The target was a DUF4913 domain-containing protein from Micromonosporaceae.

Target sequence: MTSTDPDDLYDLDDVPASGPSRWAWRHADPGTAAALWLDLIDWVNWIVPRYELTGEAATIPPCWYRHPVAVEELTALMSAWQAAYHGKPQAPRDDLITWHDRWFWPSIDRLQTRAGWRSCIDGNSHQERKLRRWTPDPHMTSFVAQGPGPPHDPTV

Starting binder sequence: GDSDSSADAVMILLMLEILKAAVTAMKDQGDENSAAIKRLVRKVLRKLRRFPDSDFEEAGFDKDEVFRFLQEMLGAQNIREMLEAFEEFRRSQ

The predicted pose of the binder on its target:
């Protein structure tokens, strides 16, 4: 049995009936995160050569896993791929072309500008970027303590 | 497969390292849910079966010993026994 079998990627019997989505990184415990990494790494290793994502039209660089936007987007794409391919009957289907047109190519195109890996591709190695620091605004604590209030007063 | 065996050897190493990291993290968090880890071990087993012996050898492993180790983890009673199996496996390599 191969690890690229769609049925292996989507194993419903092992997923708890409730709790955080197994596809969600934000709330993943170590076991959930490890399972997701195993599936994602396996899937990306297949999809990149399969769709030739190593050229000028589109590239996923080897350092893709170091780019959080790419990890989130590729995980969602893999989930959508599983939904299109998993356990389906042998009759002809239109949901496979829908996956390509609706999810796959738009996501790949978006990654080329949003994953932050242009310099990594150009330099042929992972390039750490200095990003603007984003920190929570401490004034937010006063705001949320009031509860969901009336519309904002534009004169203030 | 036969056209990119070094990539496959890297994949074997990564899958085993991910498993080790997950077990270690769950032990560090005091999580004793061995069923969750066994689900992970079964997933690793299924994924590793597709690789030939030569890919394991390139990654520095004997395929039979890796599979014996993973089966030992499935039989373990708790996370401590699973970590002991990892140590014994590491020493045997």
């Amino acid at each position: 049995m191969t690890s690229t079998d769609p049925d292996d990627l989507y194993d419903l019997d092992d997923v708890p009936a409730s709790g955080p989505s197994r596809w969600a990184w934000r709330h993943a415990d170590p076991g959930t995160a490890a399972a997701l990494w195993l599936d994602l790494i396996d899937w990306v290793n297949w999809i990149v050569p399969r769709y030739e994502l190593t050229g000028e039209a589109a590239t996923i660089p080897p350092c893709w896993y170091r780019h959080p936007v790419a990890v989130e987007e590729l995980t969602a794409l893999m989930s959508a791929w599983q939904a299109a391919y998993h356990g389906k009957p042998q009759a002809p289907r239109d949901d496979l072309i829908t996956w390509h047109d609706r999810w796959f190519w738009p996501s790949i195109d978006r990654l080329q500008t949003r994953a932050g890996w242009r310099s990594c591709i150009d330099g042929n190695s992972h390039q750490e970027r200095k990003l603007r620091r984003w920190t929570p605004d401490p004034h937010m604590t006063s705001f949320v303590a009031q509860g969901p209030g009336p519309p904002h007063d534009p004169t203030v | 497969g036969d056209s990119d065996s070094s990539a496959d050897a890297v994949m074997i190493l990564l899958m085993l390292e991910i498993l080790k990291a997950a077990v270690t993290a769950m032990k560090d968090q005091g999580d004793e849910n061995s069923a969750a880890i066994k689900r992970l071990v079964r997933k690793v087993l299924r994924k590793l079966r597709r690789f030939p012996d030569s890919d394991f050898e390139e990654a520095g492993f004997d395929k039979d010993e890796v599979f014996r180790f993973l089966q030992e983890m499935l039989g373990a009673q708790n996370i401590r026994e699973m970590l002991e199996a990892f140590e014994e496996f590491r020493r045997s390599q």

All structures and outcomes below were computed by a structure prediction model rather than measured, and real binding may differ.

The first mutant, M11Y, reduced predicted binding relative to the starting design, which remained the baseline. In binder helix 1, M11 had rested against target I41 and N45, whereas the tyrosine contacted and hydrogen-bonded to target D42. Other contacts shifted too: binder L14 gained target I41, while binder V44 lost target L38. The rigid ring may have fitted this site less well than a flexible chain.

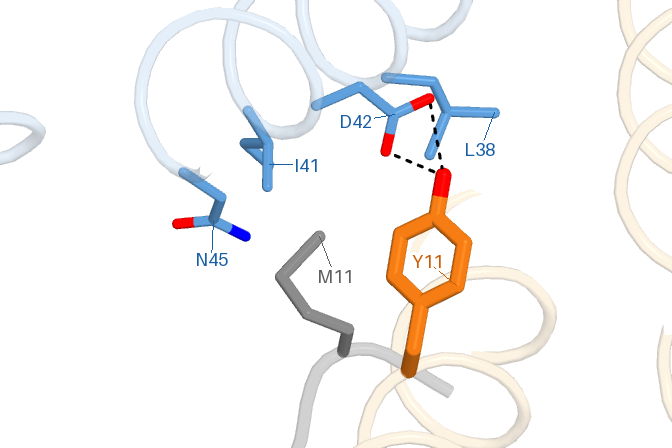
Binder mutation M11Y, with the old side chain in gray, the new one in orange, and target L38, I41, D42 and N45 in blue. In every panel, a dashed line is a polar contact in that particular model; only those that persist from model to model count as bonds in the text.

V44S, in binder helix 2, was inferior to the baseline by the score. The valine had packed against target L38, which the serine only grazed, and binder K43 lost contact with target A35. A small polar side chain probably covered the hydrophobic leucine poorly.

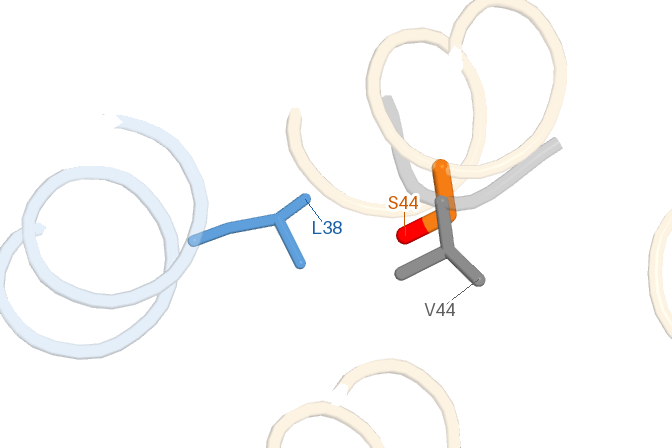
Binder mutation V44S beside target L38.

With K43I/R46V, predicted binding was greatly reduced. In helix 2, binder K43 had formed a salt bridge with target D39 and lain against target A35 and L38, while binder R46 had paired with target D11. The mutant could not be placed reliably on the target. Removing positive charges from an acidic surface was a plausible cause, although the two mutations were not separated.

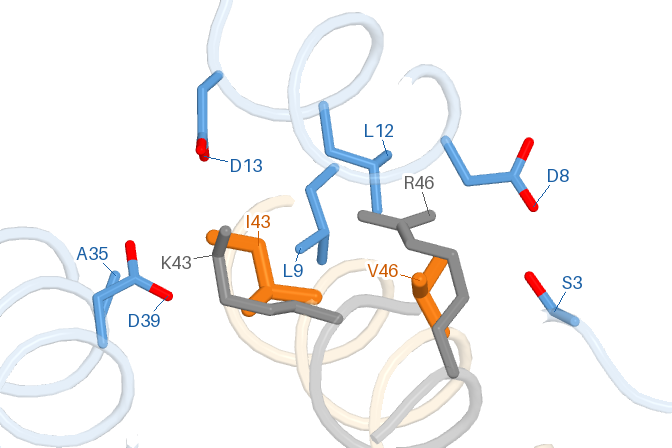
Binder mutations K43I/R46V, with target residues including D8, D13, A35 and D39.

L40A/G75K improved predicted binding and became the baseline. In helix 2, binder L40 had contacted target A34, A35 and L38, and the alanine retained A34 and A35. Binder D8 gained a hydrogen bond to the backbone of target M1 and binder L14 reached target I41, although some other packing was lost. Position 75, in helix 4, had no consistent target contact before or after. The smaller residue at 40 may have let the binder settle better against the target helix, but a contribution from G75K could not be excluded.

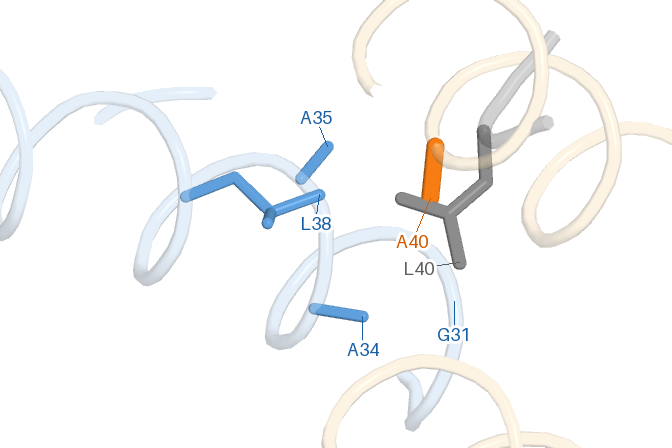
Binder mutation L40A near target G31, A34, A35 and L38.

D4S/A25I left predicted binding essentially unchanged and was not kept. Binder loop residue D4 had only brushed target M1, and the serine made no lasting contact. In helix 1, isoleucine at 25 lay against target P30 as alanine had, so the extra hydrophobic bulk apparently added little.

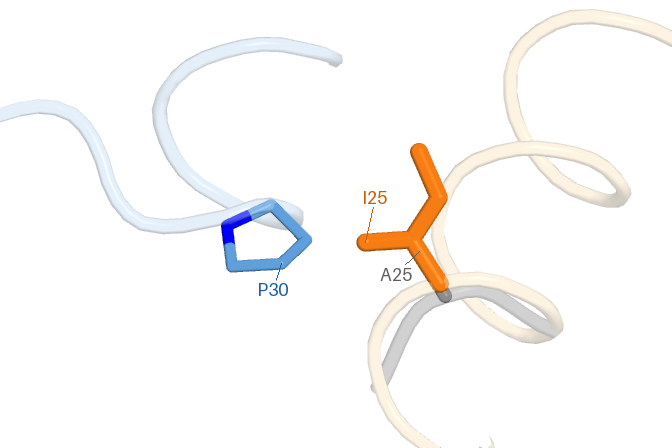
Binder mutation A25I beside target P30.

M11Q was comparable to the baseline by the score and was not carried forward. The methionine's packing against target I41 gave way to marginal contact with I41 and N45, and binder D8 lost its hold on target M1. This tolerance suggested that the earlier tyrosine had suffered more from its size or shape than from the loss of methionine packing.

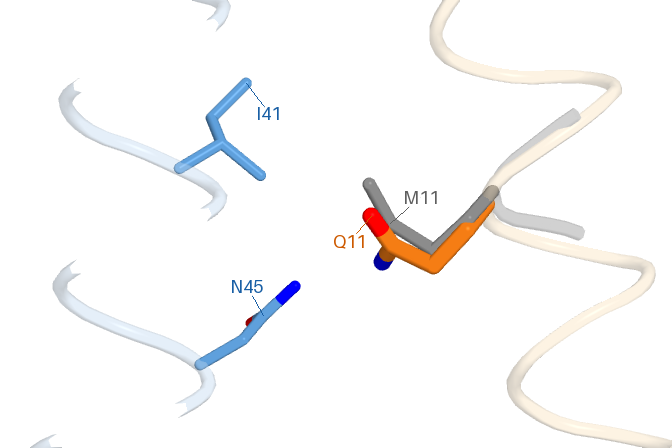
Binder mutation M11Q near target I41 and N45.

The D4M/K43R mutant was far inferior by the score. Binder M4 had no regular target partner. Like the lysine, the arginine paired with target D39, touched target A35 and lay near the positively charged target R22, but it lacked the lysine's hydrogen bond to the backbone of target D8. Binder L14 and R50 also lost packing against target I41 and D5, respectively. These modest changes did not readily explain so large a drop, which could not be assigned to either mutation.

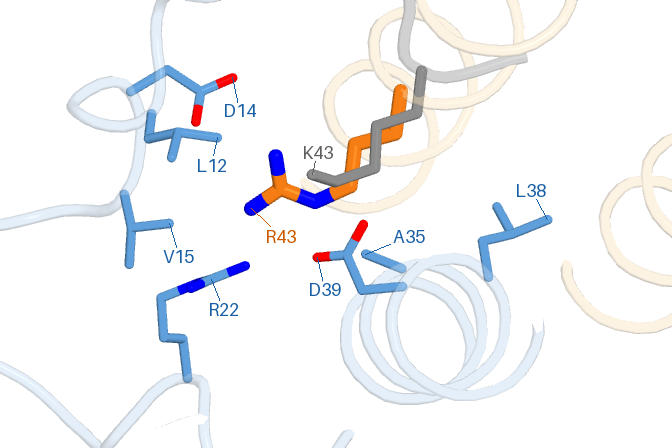
Binder mutation K43R, with target residues including R22, A35, L38 and D39.

A22K/K47P sharply reduced predicted binding. Binder A22 had sat against target P30, and binder K47 had formed a salt bridge with target D42; no dependable arrangement was obtained for the mutant complex. Proline removed that charge and may have distorted helix 2, since it cannot donate a backbone hydrogen bond. The lysine in helix 1 could also have crowded target P30.

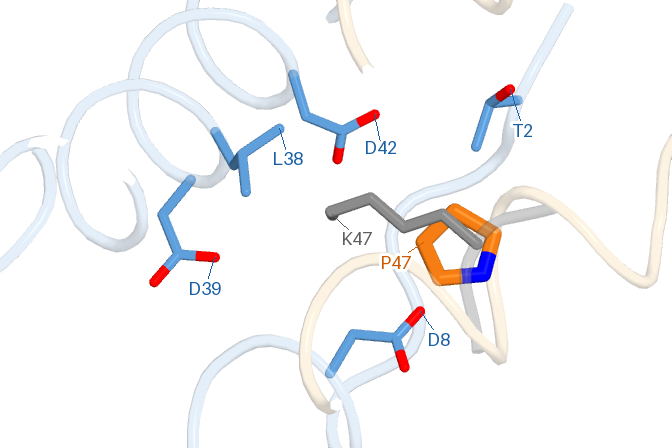
Binder mutation K47P, with the mutant overlaid on the baseline pose, near target residues including L38, D39 and D42.

For A22K/Q29K, predicted binding was also greatly reduced. Both original helix 1 residues had contacted target P30, and the mutant's position on the target was uncertain. The presence of A22K in both this mutant and the previous one suggested that a long, charged side chain was poorly suited to position 22, although it was never tested alone.

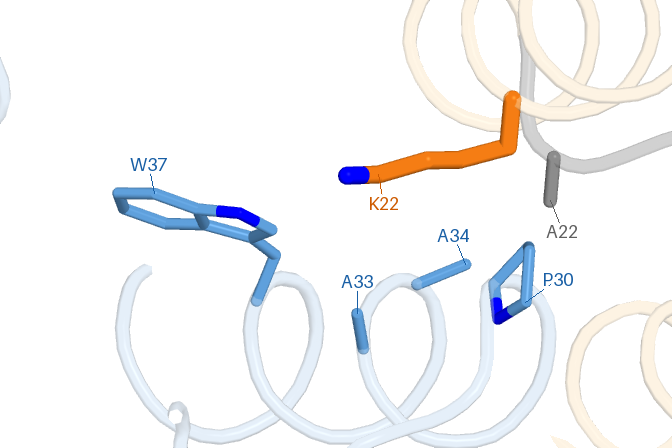
Binder mutation A22K near target P30, A33, A34 and W37.

A36S was superior by the score and joined L40A/G75K in the baseline. This helix 2 residue retained the alanine's contact with target G31 and added a hydrogen bond to target D29. Serine was presumably small enough to preserve the close approach to the glycine while offering a hydroxyl to the nearby aspartate.

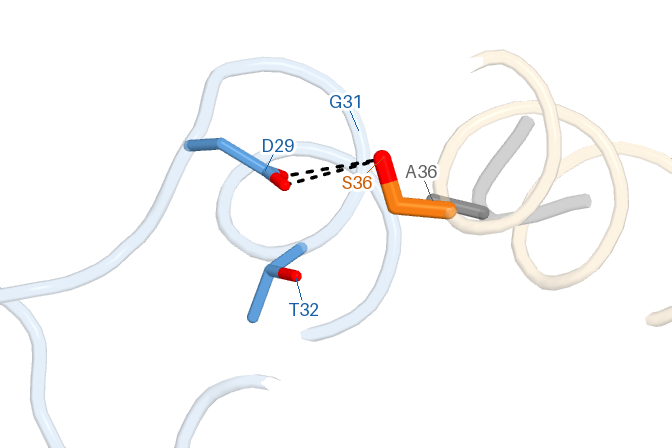
Binder mutation A36S near target D29, G31 and T32.

Predicted binding was about the same with S5I/F89W, and the baseline stood. Neither position 5 in helix 1 nor position 89 in helix 5 consistently touched the target, before or after mutation. A salt bridge between binder R50 and target D5 disappeared without evident cost.

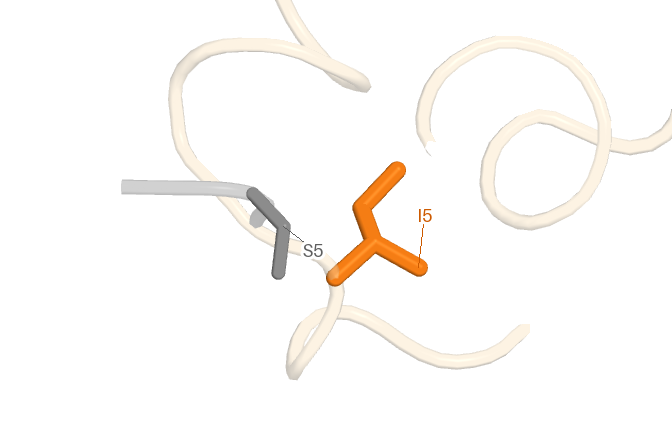
Binder mutation S5I, with the old binder overlaid on the new pose and no target residue close enough to draw.

D8S/R39M made no appreciable difference to predicted binding and was not retained. The serine in helix 1 gave up the hydrogen bond to the backbone of target M1. In helix 2, binder R39 had contacted target D14 and P16 and hydrogen-bonded to target T32, whereas methionine lay against target T32 and A35. Either the lost interactions contributed little or the new packing offset them.

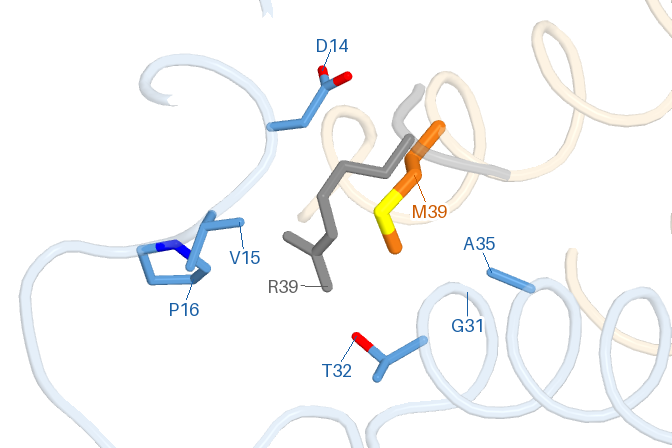
Binder mutation R39M, with target residues including D14, P16, T32 and A35.

The single mutant R39L was level with the baseline by the score and did not replace it. Leucine kept contact with target D14 and gained target A35, but lost target P16 and the hydrogen bond to target T32. As with methionine, nonpolar packing appeared to be an adequate substitute for arginine here.

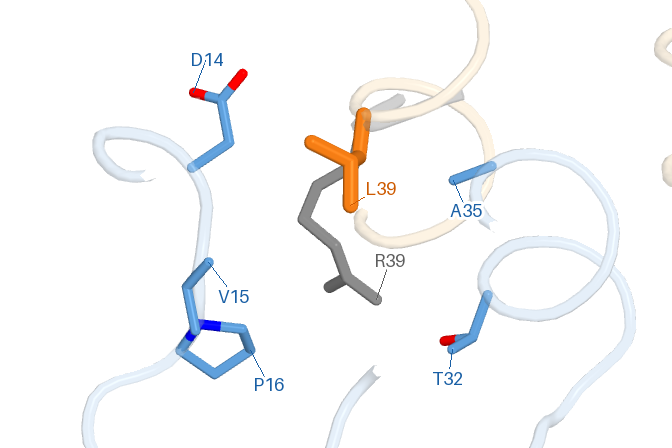
Binder mutation R39L near target D14, V15, P16, T32 and A35.

Q71R/E81A left predicted binding effectively unchanged, and neither mutation was kept. These positions, in helices 4 and 5, had no persistent target contacts in either design. Binder N33 lost a hydrogen bond to target D29, and binder R50 its salt bridge to target D5. Making the binder more positive away from the interface seemed to offer no advantage, despite the acidic target.

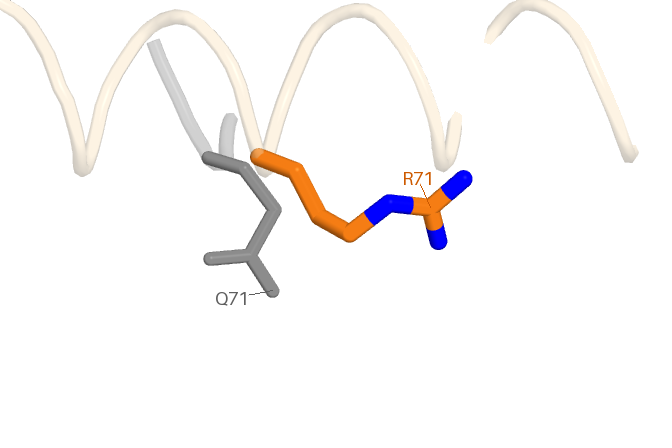
Binder mutation Q71R, with no target residue near enough to be shown.

S36E/I37V reduced predicted binding. Glutamate at 36 still touched target G31, but replaced the serine's hydrogen bond to target D29 with a close approach of two negative charges. The shorter valine at 37 nearly lost contact with target G31. Hydrogen bonds from binder N33 to target D29 and from binder R39 to target T32 also disappeared, although binder R46 gained a salt bridge with target D13. Charge repulsion was a likely cause, possibly compounded by looser packing at 37.

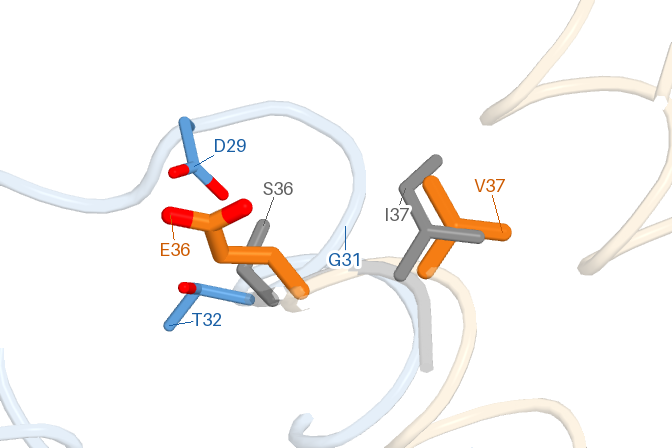
Binder mutations S36E/I37V near target D29, G31 and T32.

D55G was roughly equivalent to the baseline by the score and was set aside. Neither aspartate nor glycine at this helix 3 position consistently engaged the target. Binder M11 and I37 lost contact with target I41 and G31, respectively, with little apparent consequence.

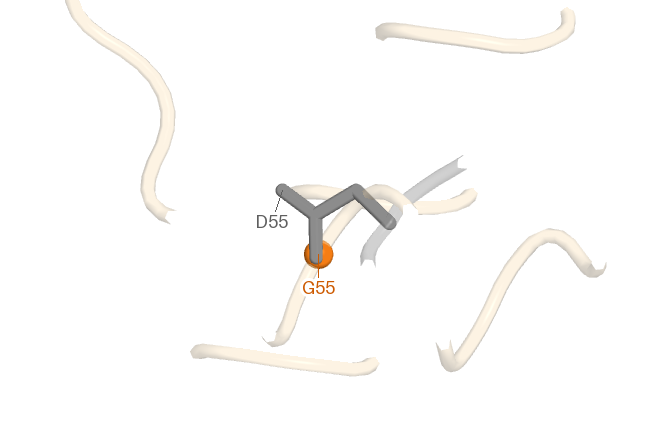
Binder mutation D55G, with no target residue within drawing distance.

K43N/V44M was inferior by the score, leaving the baseline in place. Asparagine at 43 contacted target L38 and hydrogen-bonded to target D39, replacing the lysine's salt bridge to D39 and its packing against target A35. Methionine at 44 met target L38 as valine had. Binder K47 switched its salt bridge from target D42 to D39, and binder R39 lost its hydrogen bond to target T32. Poorer charge pairing along helix 2 may have been responsible, although the larger residue at 44 could also have contributed.

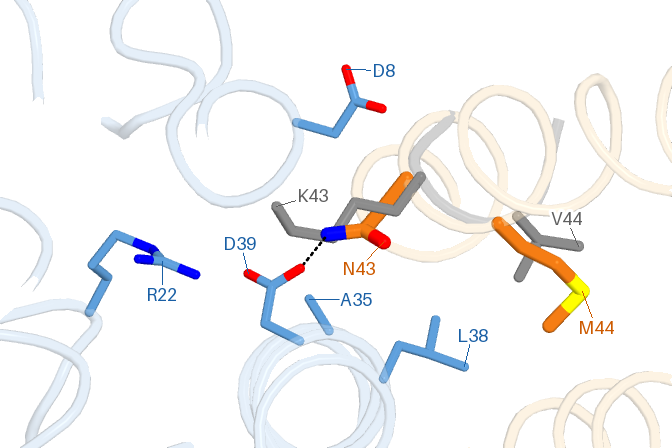
Binder mutations K43N/V44M near target D8, R22, A35, L38 and D39.

The best design overall carried A36S/L40A/G75K. It was far superior to the starting design by the score, and its interface was predicted with confidence.

Final binder sequence: GDSDSSADAVMILLMLEILKAAVTAMKDQGDENSASIKRAVRKVLRKLRRFPDSDFEEAGFDKDEVFRFLQEMLKAQNIREMLEAFEEFRRSQ

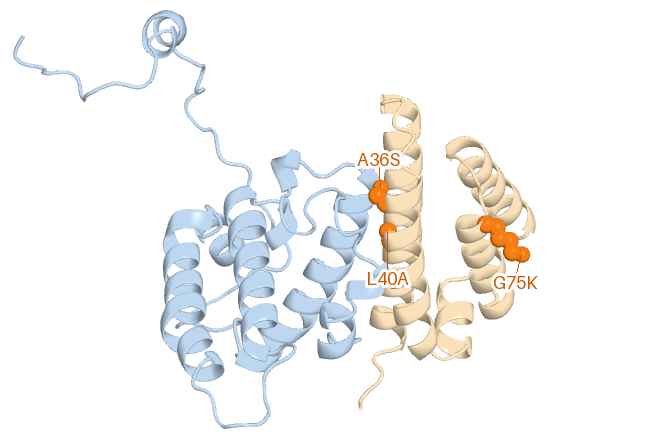
The whole final complex, with the target in pale blue, the binder in pale orange and the side chains that differ from the start as orange spheres.

Taken together, the predictions favored a binder whose helices 1 and 2 covered a nonpolar strip of the target and paired with the acidic residues beside it. Binder M11 and L14 met target I41, while binder M15, I18 and V44 met target L38. A hydrophobic residue was preferred to serine at 44, whereas position 11 tolerated glutamine but not tyrosine. Small side chains appeared to suit the closest approaches: binder A22 at target P30, binder A40 at target A34 and A35, and binder S36 at target G31, with a hydrogen bond to target D29. Of these three, only the benefit of S36 was isolated by a single mutation.

The predictions also favored keeping the basic face of helix 2, where binder K43, R46 and K47 paired with target D39, D11 and D42, respectively, and binder R50 with target D5 and D8. Every mutant that replaced binder K43 fared worse, even with arginine, although each carried a second mutation. Binder position 39 accepted nonpolar residues, and mutants altered only away from the interface made little difference. The changes to avoid, as far as predicted binding indicated, were tyrosine at 11 and serine at 44 and, on the less direct evidence of double mutants, lysine at 22, an acidic residue at 36, proline at 47 and loss of the positive charges at 43 and 46.